# Tuning a nanobody against an acidic face of a PadR regulator

The starting design was a 124-residue nanobody (VHH) modelled against a transcription regulator PadR N-terminal domain-containing protein. It sat mainly along an acidic helix, which it touched with all three CDRs. All structures here were predicted, and the binding outcomes were computed from those models rather than measured.

Target sequence: MSTSQMLKGILEGCLLAIISEGEIYGYEMSEKLAKYGFTMASEGSIYPLLIRMQKEGLITSVMKESPSGPKRKYYTLTEKGEEALDEFMDRWEAMQSSVERLLEGKGRKK

Starting nanobody: EVQLVESGGGLVQPGGSLTLSCAASGFTGSPKIMAWYRQAPGKKRELVAGIRRLGFPRYMDSVKGRFTISRDNAKNSVYLQMNSLRAEDTAVYYCATLTRLLSRKNSDDDVDLWGQGTLVTVSS

Computed backbone of the complex, before any changes:
């Protein structure tokens, strides 16, 4: 099982966390995900999620021009997005706690 | 009885440092989110920093890089390291537990329990 398959169910939460750090455009999100080890999360899987998250009101975007460069779509969290991130953190903490307790019982024997 | 007890407040010179501590007692397990609020005279109480059980600290913009929140879940304690203090940091600092942590929203409505407060005065 690849890391990408394990993370498909939580990728939205990871994107919310990345966007919460400040205004960011889509290419930077891909780079940040790779930096954290999500190298299998392709632009193809990220972009549809961003569209859905915007339709659901979790994020908002604006097209910004650089002084002489191309326009870029920047994302920020809405108030609903901030709440969704908090709920994701709750779910992650509960899941992590449960998995760690289970795996502690599977630790190396002497 | 569930309570939050702050300590570490005092008088400090501009540019100085202080560490605030808050001990939580009477809780079943570790509180989900522990935080520091502050209230300057004539101002609304505002979130300074918060931290979830696994970490993930959040700070108001004016204290980023100067303040550090940390917690010790075994002791049910939260700490605020305050460096490079300024006159505008003068306030009563309150420990709190929160139902949710929304870093861009400063509201008393998210608070489960308040501590008594500890005064920090930054004065030359």
């Amino acid at each position: 099982m690849s890391t990408s398959q394990m993370l498909k169910g939580i990728l939205e939460g990871c994107l919310l966390a990345i966007i919460s750090e400040g205004e960011i455009y889509g290419y930077e999100m891909s780079e940040k995900l790779a930096k954290y080890g999500f190298t299998m999360a392709s632009e193809g899987s990220i972009y549809p999620l961003l569209i859905r998250m915007q339709k659901e009101g979790l994020i908002t975007s604006v097209m910004k021009e650089s002084p002489s460069g191309p326009k870029r779509k920047y994302y920020t969290l809405t108030e609903k997005g901030e709440e969704a991130l908090d709920e994701f953190m709750d779910r992650w903490e509960a899941m992590q706690s449960s998995v760690e307790r289970l795996l502690e019982g599977k630790g190396r024997k002497k | 009885e569930v309570q939050l007890v702050e300590s570490g407040g005092g008088l400090v010179q501009p540019g100085g440092s202080l560490t605030l501590s808050c001990a939580a007692s009477g809780f079943t397990g570790s509180p989900k989110i522990m935080a520091w609020y502050r209230q300057a005279p004539g101002k609304k109480r505002e979130l300074v920093a918060g931290i979830r059980r696994l970490g993930f600290p959040r700070y108001m913009d004016s204290v980023k890089g100067r303040f550090t929140i940390s917690r010790d879940n075994a002791k049910n304690s939260v700490y605020l390291q305050m460096n490079s203090l300024r006159a505008e940091d003068t306030a009563v600092y309150y420990c709190a537990t929160l139902t949710r942590l929304l870093s861009r929203k400063n509201s008393d409505d998210d608070v489960d329990l308040w501590g008594q407060g500890t005064l920090v005065t930054v004065s030359s």

Numbering runs sequentially along each chain, without an antibody scheme. The nanobody's CDR1 and CDR2 covered the target from D86 to Q96 and reached across to target S20, while CDR3 lay against target E82 and D86. Every change below was made in the nanobody.

## Trial 1: L54F/L102V

L54 in CDR2 rested against target E93 and Q96, and L102 in CDR3 against target E82. In the prediction, L54F/L102V seemed unfavorable to binding, so the starting design stayed. The variant could not be placed reliably, leaving it unclear whether the larger ring or the shorter valine was responsible.

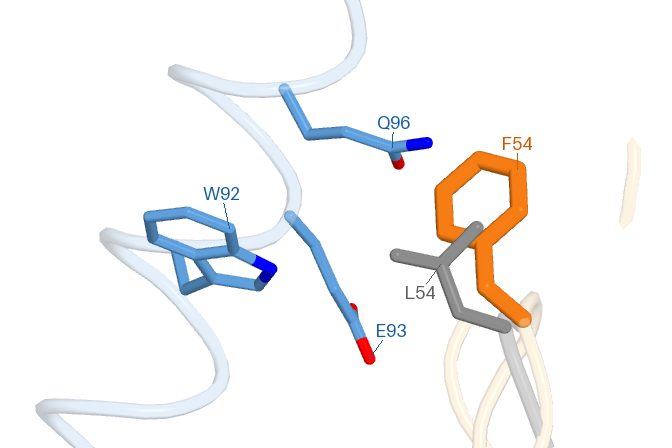
L54F overlaid on the earlier pose near target W92, E93 and Q96, with the old side chain gray, the new one orange and target residues blue. Here and below, any dashes link polar atoms that lie close in one sampled model; the text follows the consensus of the predictions, so the two can differ.

## Trial 2: R52K/R58T

In CDR2, R52 formed salt bridges with target D86, D90 and E93 and lay against M89, while R58 hydrogen-bonded to target S20. The predicted interaction suffered badly with R52K/R58T, and the pair was dropped. No dependable pose emerged. Lysine lacks arginine's broad hydrogen-bonding head, and threonine loses both reach and charge, so either could have contributed.

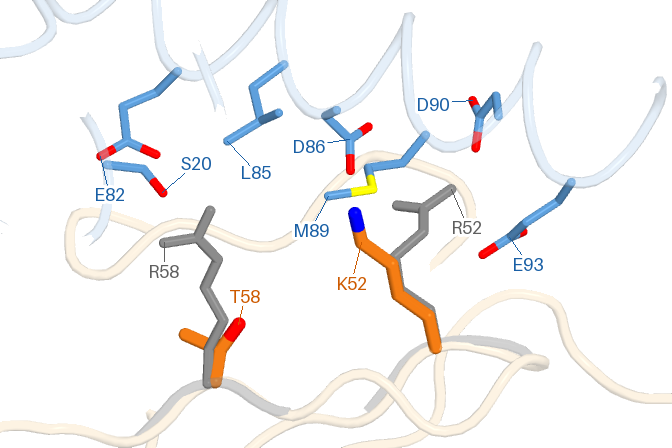
R52K/R58T overlaid on the earlier pose, with target S20, D86, M89, D90 and E93.

## Trial 3: I33L/R58E

I33 in CDR1 had no consistent target contact, and R58 bonded to target S20. For modelled binding, I33L/R58E was very harmful, and the starting design remained. The geometry was uncertain, but a negative charge may have been repelled by this acidic surface.

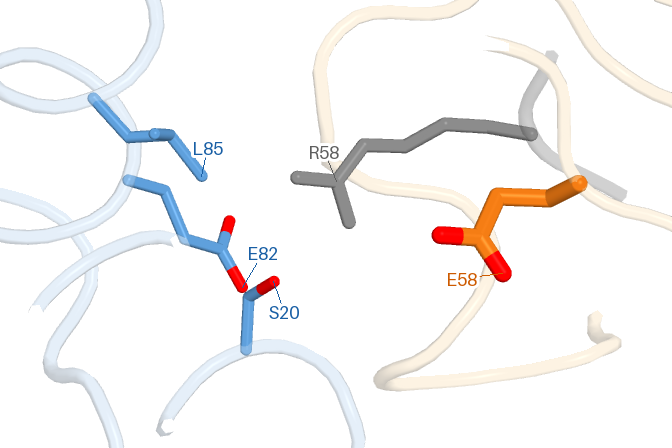
R58E with target S20, E82 and L85.

## Trial 4: S103I/R104L

In CDR3, S103 only grazed target E82, while R104 lay against it and formed a salt bridge. The S103I/R104L variant was predicted to bind far more strongly than the start and became the best design so far.

The backbones of I103, L104 and K105 now hydrogen-bonded to target E82, and L104 nestled against target L77 and E82. Nanobody R58 also packed against E82 and took over the salt bridge. The loop probably cradled the carboxylate better, with leucine adding hydrophobic contact, although neither change can be credited alone.

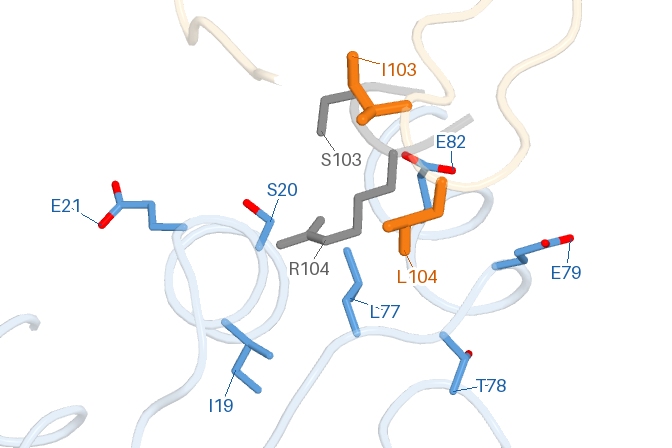
S103I/R104L with target L77, T78, E79 and E82.

## Trial 5: K32Y/L102K

K32 in CDR1 formed a salt bridge with target D90, and L102 leaned on target E82 and E83. Computed binding after K32Y/L102K was far worse than that of the best design so far, which was kept.

The nanobody shifted. Y32 hydrogen-bonded to target D90 and touched E93, but K102 only skimmed target D86 and E87. Nanobody F56 lost target A17 and L85, and R52 lost its bridge to target E93. New polar contacts from CDR2 apparently did not compensate.

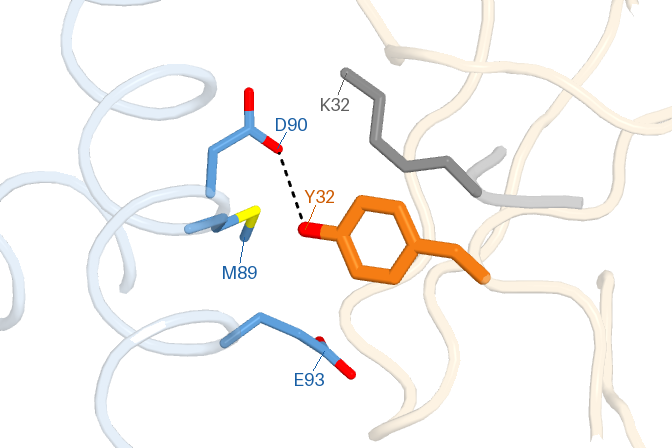
K32Y with target M89, D90 and E93.

## Trial 6: K32N/R100I

K32 paired with target D90, and R100 in CDR3 rested on target D86. Placed in the best design so far, K32N/R100I appeared strongly unfavorable to predicted binding and was discarded. There was no trustworthy pose, though removing positive charges beside aspartates plausibly reduced the attraction.

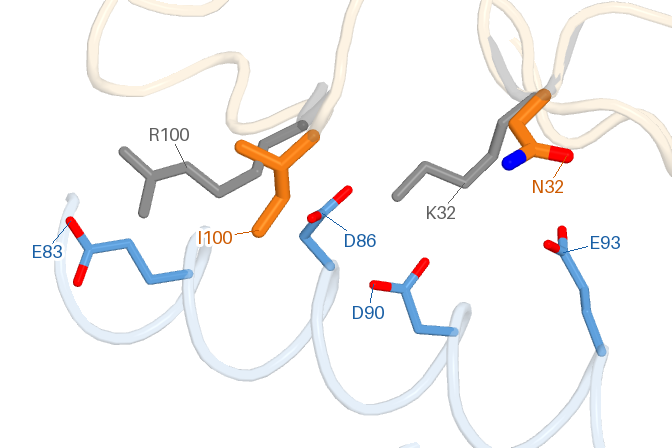
K32N/R100I overlaid on the earlier pose, with target E83, D86, D90 and E93.

## Trial 7: R52W/R58Y

R52 bridged to target D86, D90 and E93 and touched M89, while R58 paired with target E82. The modelled interaction suffered greatly with R52W/R58Y, and neither change was kept.

W52 retained only the packing on target M89, and Y58 just brushed target S20. Nanobody K32 and R53 gained salt bridges, but L101 lost its backbone bond to target D86 and L104 left target L77. Losing the R58 bridge and loosening CDR3 probably outweighed the gains.

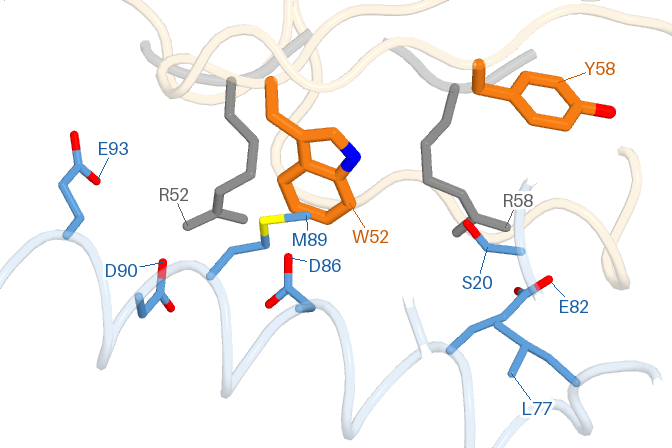
R52W/R58Y with target S20, E82, D86, M89, D90 and E93.

## Trial 8: L54I/F56R

L54 touched target E93, and F56 covered a hydrophobic patch formed by target A17, L85 and M89. L54I/F56R was very harmful to predicted binding and was set aside. The model settled on no clear arrangement, but a charged arginine would likely suit that patch poorly.

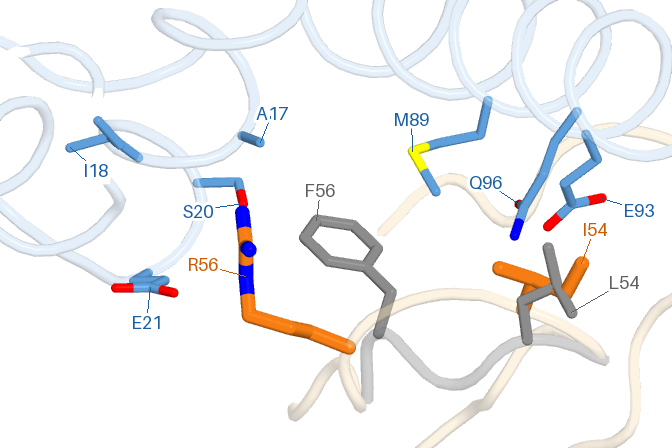
L54I/F56R overlaid on the earlier pose, with target A17, E21, M89 and E93.

## Trial 9: K32P/I103S

K32 bridged to target D90, and the I103 backbone bonded to target E82. The K32P/I103S variant was expected to bind far more weakly than the best design so far and was dropped. Its contacts could not be established. Proline removes a charge and constrains the backbone, while serine reverses part of trial 4, and either might have mattered.

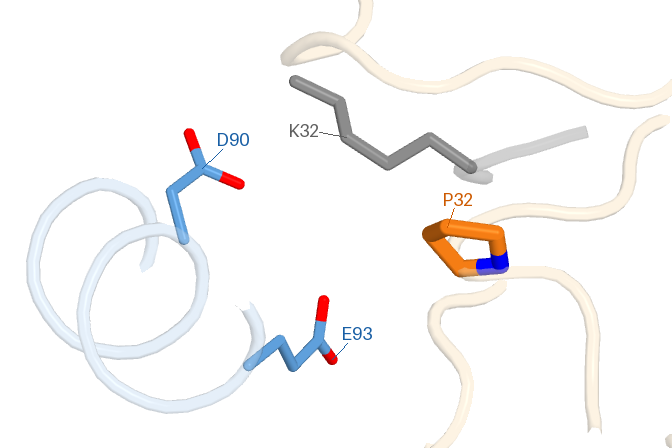
K32P with target D90 and E93.

## Trial 10: I33N/L101K

I33 made only glancing contact with target D86, to which the L101 backbone hydrogen-bonded. Predicted binding after I33N/L101K was far worse, so the trial 4 design stayed. With no reliable pose, contacts cannot explain this, although the hydrophobic side chains may have supported their loops.

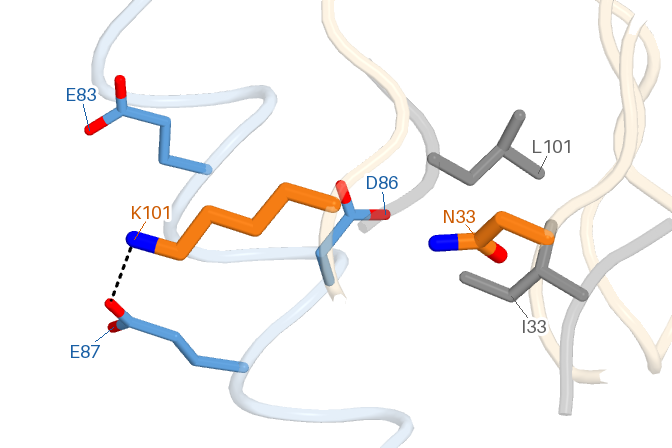
I33N/L101K with target E83, D86 and E87.

## Trial 11: R100K/L101F

R100 and the backbone of L101 both met target D86. R100K/L101F seemed unfavorable to computed binding and was not retained. F101 preserved the backbone bond, but K100 hardly reached target D86, and nanobody K105 lost its backbone bond to target E82. Keeping the same charge and hydrophobic character was apparently not enough to preserve the loop's fit.

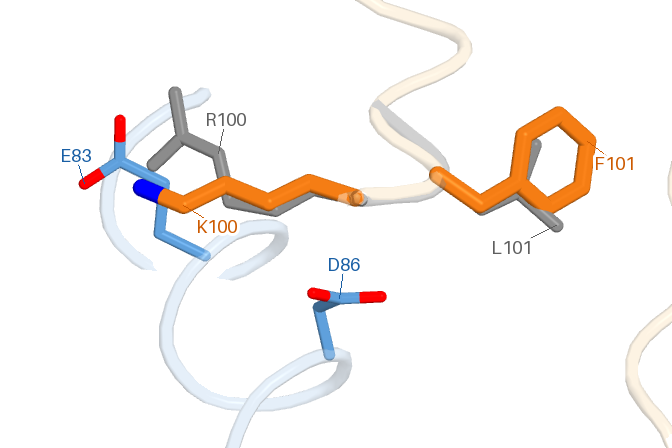
R100K/L101F with target E83 and D86.

## Trial 12: R100V/L102Y

R100 lay against target D86, and L102 against target E82 and E83. The predicted interaction suffered heavily with R100V/L102Y, which was discarded.

V100 scarcely touched target D86, and Y102 packed on target E83 and D86. Further along the loop, L104 lost target L77 and K105 lost its bond to target E82, suggesting that the disturbance spread through CDR3.

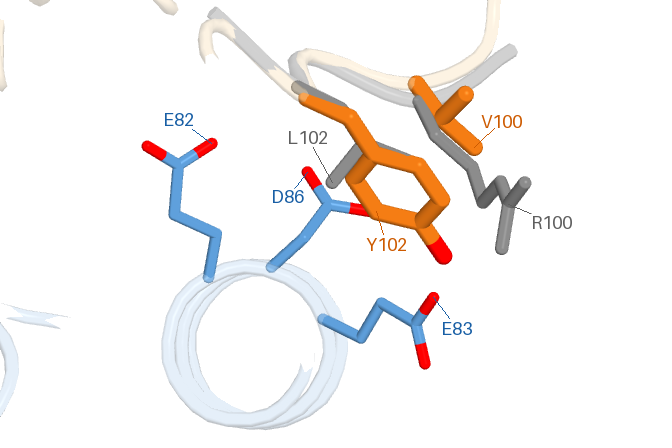
R100V/L102Y with target E82, E83 and D86.

## Trial 13: L101R/K105N

L101 and K105 made backbone hydrogen bonds to target D86 and E82, respectively. For modelled binding, L101R/K105N was very harmful, and the best design so far stood.

R101 gained a salt bridge to target E83 and rested on D86, but its backbone bond was gone. N105 had no lasting contact, and L102 came away from target E82 and E83. The new charge pair was probably worth less than the close fit it replaced.

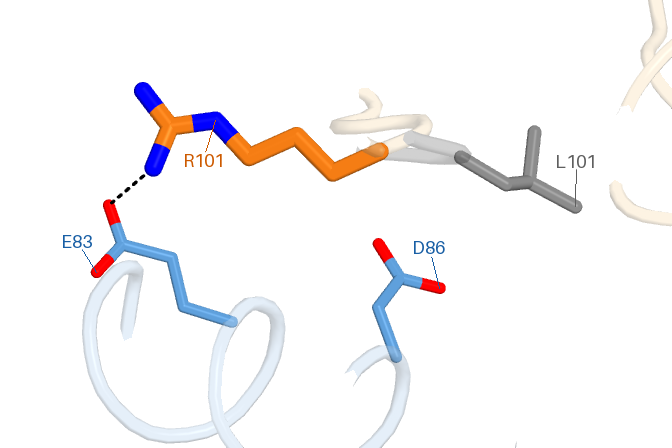
L101R with target E83 and D86.

## Trial 14: R58N/L102H

R58 bridged to target E82, and L102 touched target E82 and E83. The R58N/L102H variant was predicted to bind much more weakly and was dropped. Its placement was uncertain, but both changes altered partners of target E82 and may have loosened the hold there.

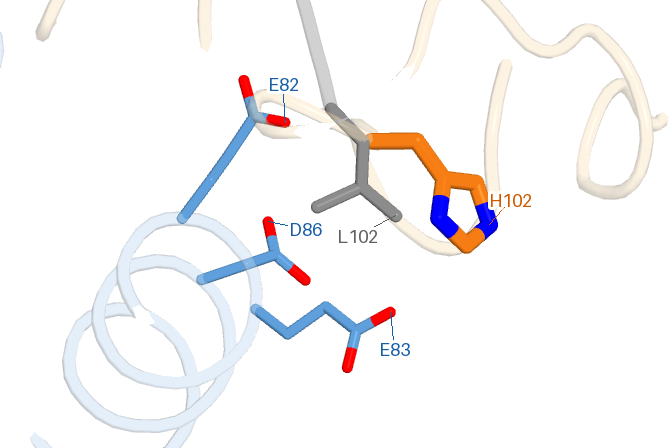
L102H overlaid on the earlier pose, with target E82, E83 and D86.

## Trial 15: L101V/I103V

L101 and I103 bonded through their backbones to target D86 and E82, respectively. Computed binding after L101V/I103V was far worse than that of the best design so far, which stayed. No credible pose was available to explain it. Valine can make the same backbone bonds, so side-chain size or branching may have influenced loop shape.

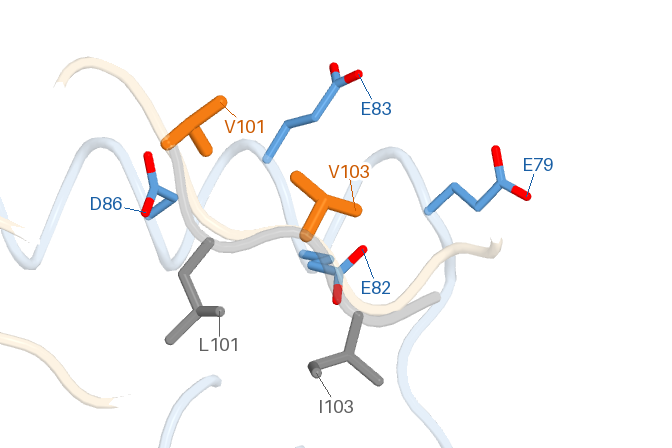
L101V/I103V overlaid on the earlier pose, with target E79, E82, E83 and D86.

## Trial 16: I33V/R52Y

I33 grazed target D86, while R52 bridged to target D86, D90 and E93 and touched M89. I33V/R52Y appeared favorable to predicted binding, and this variant became the best design so far.

V33 made no consistent contact. Y52 hydrogen-bonded to target D86 and packed against D86 and M89. Nanobody K32 gained a bridge to target D86, and R53 one to target E93, although F56 lost target L85 and R58 kept only its bridge to target E82. Tyrosine plausibly combined packing with polar bonding while its neighbours supplied the charge. The contribution of I33V was not isolated.

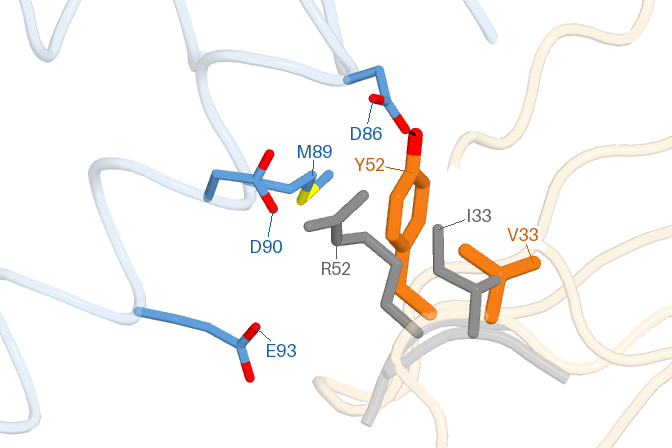
I33V/R52Y with target D86, M89, D90 and E93.

## Trial 17: R58F/R100A

R58 paired with target E82, and R100 rested on target D86. The computed interaction suffered severely with R58F/R100A, so the trial 16 design stayed. The pose was unresolved, but losing both arginines probably weakened the match to the acidic helix.

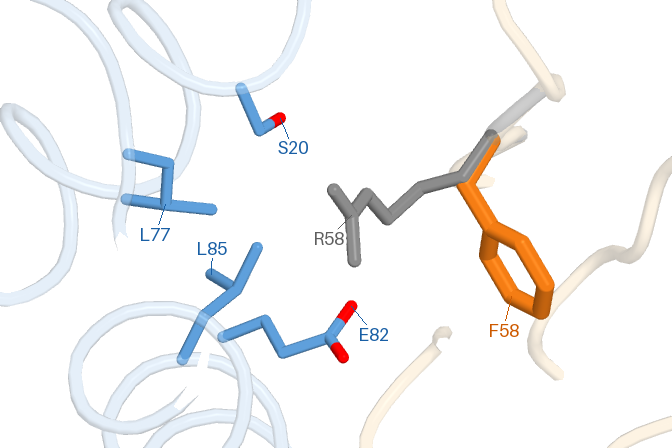
R58F overlaid on the earlier pose, with target S20, L77, E82 and L85.

## Trial 18: R58S/L101E

R58 bridged to target E82, and the L101 backbone bonded to target D86. R58S/L101E was very harmful to predicted binding and was not kept. The model gave no firm placement. Removing a positive charge while adding a negative one would be expected to work against this surface.

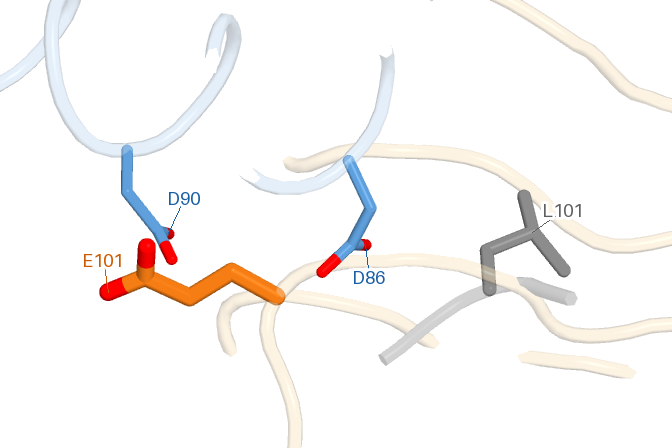
L101E overlaid on the earlier pose, with target D86 and D90.

## The resulting design and what the target wants

The overall best was the trial 16 design, carrying I33V/R52Y/S103I/R104L. Its interface was modelled confidently, and its predicted binding was far better than that of the start.

Final nanobody: EVQLVESGGGLVQPGGSLTLSCAASGFTGSPKVMAWYRQAPGKKRELVAGIYRLGFPRYMDSVKGRFTISRDNAKNSVYLQMNSLRAEDTAVYYCATLTRLLILKNSDDDVDLWGQGTLVTVSS

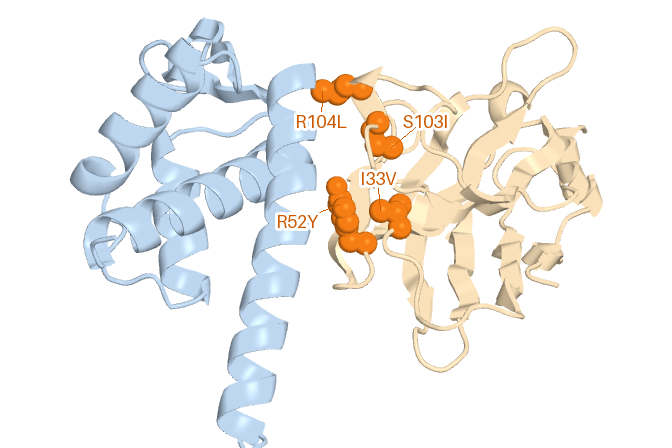
The final complex, with the target pale blue, the nanobody pale orange and side chains that differ from the start shown as orange spheres.

The predictions favor a CDR3 that meets the target's acids with its backbone: residue 101 at target D86, and residues 103 to 105 at target E82. The preferred side chains were the aliphatic L101, L102, I103 and L104, the last lying along target L77 to E79.

Around that loop, they favor positive charges, with K32 at target D86 and D90, R53 at target E93, R58 at target E82, and R100 against target D86. Aromatic side chains suited the area around target M89, where Y52 also bonded to target D86 and F56 reached target A17 and E21. Nearby, L54 packed against target E93.

The predictions argue against adding acidic residues, replacing R58 or K32, putting a charge at position 56, or reshaping residues 100 to 102, even to gain a salt bridge. Because every trial paired its changes, these preferences for individual positions remain inferences.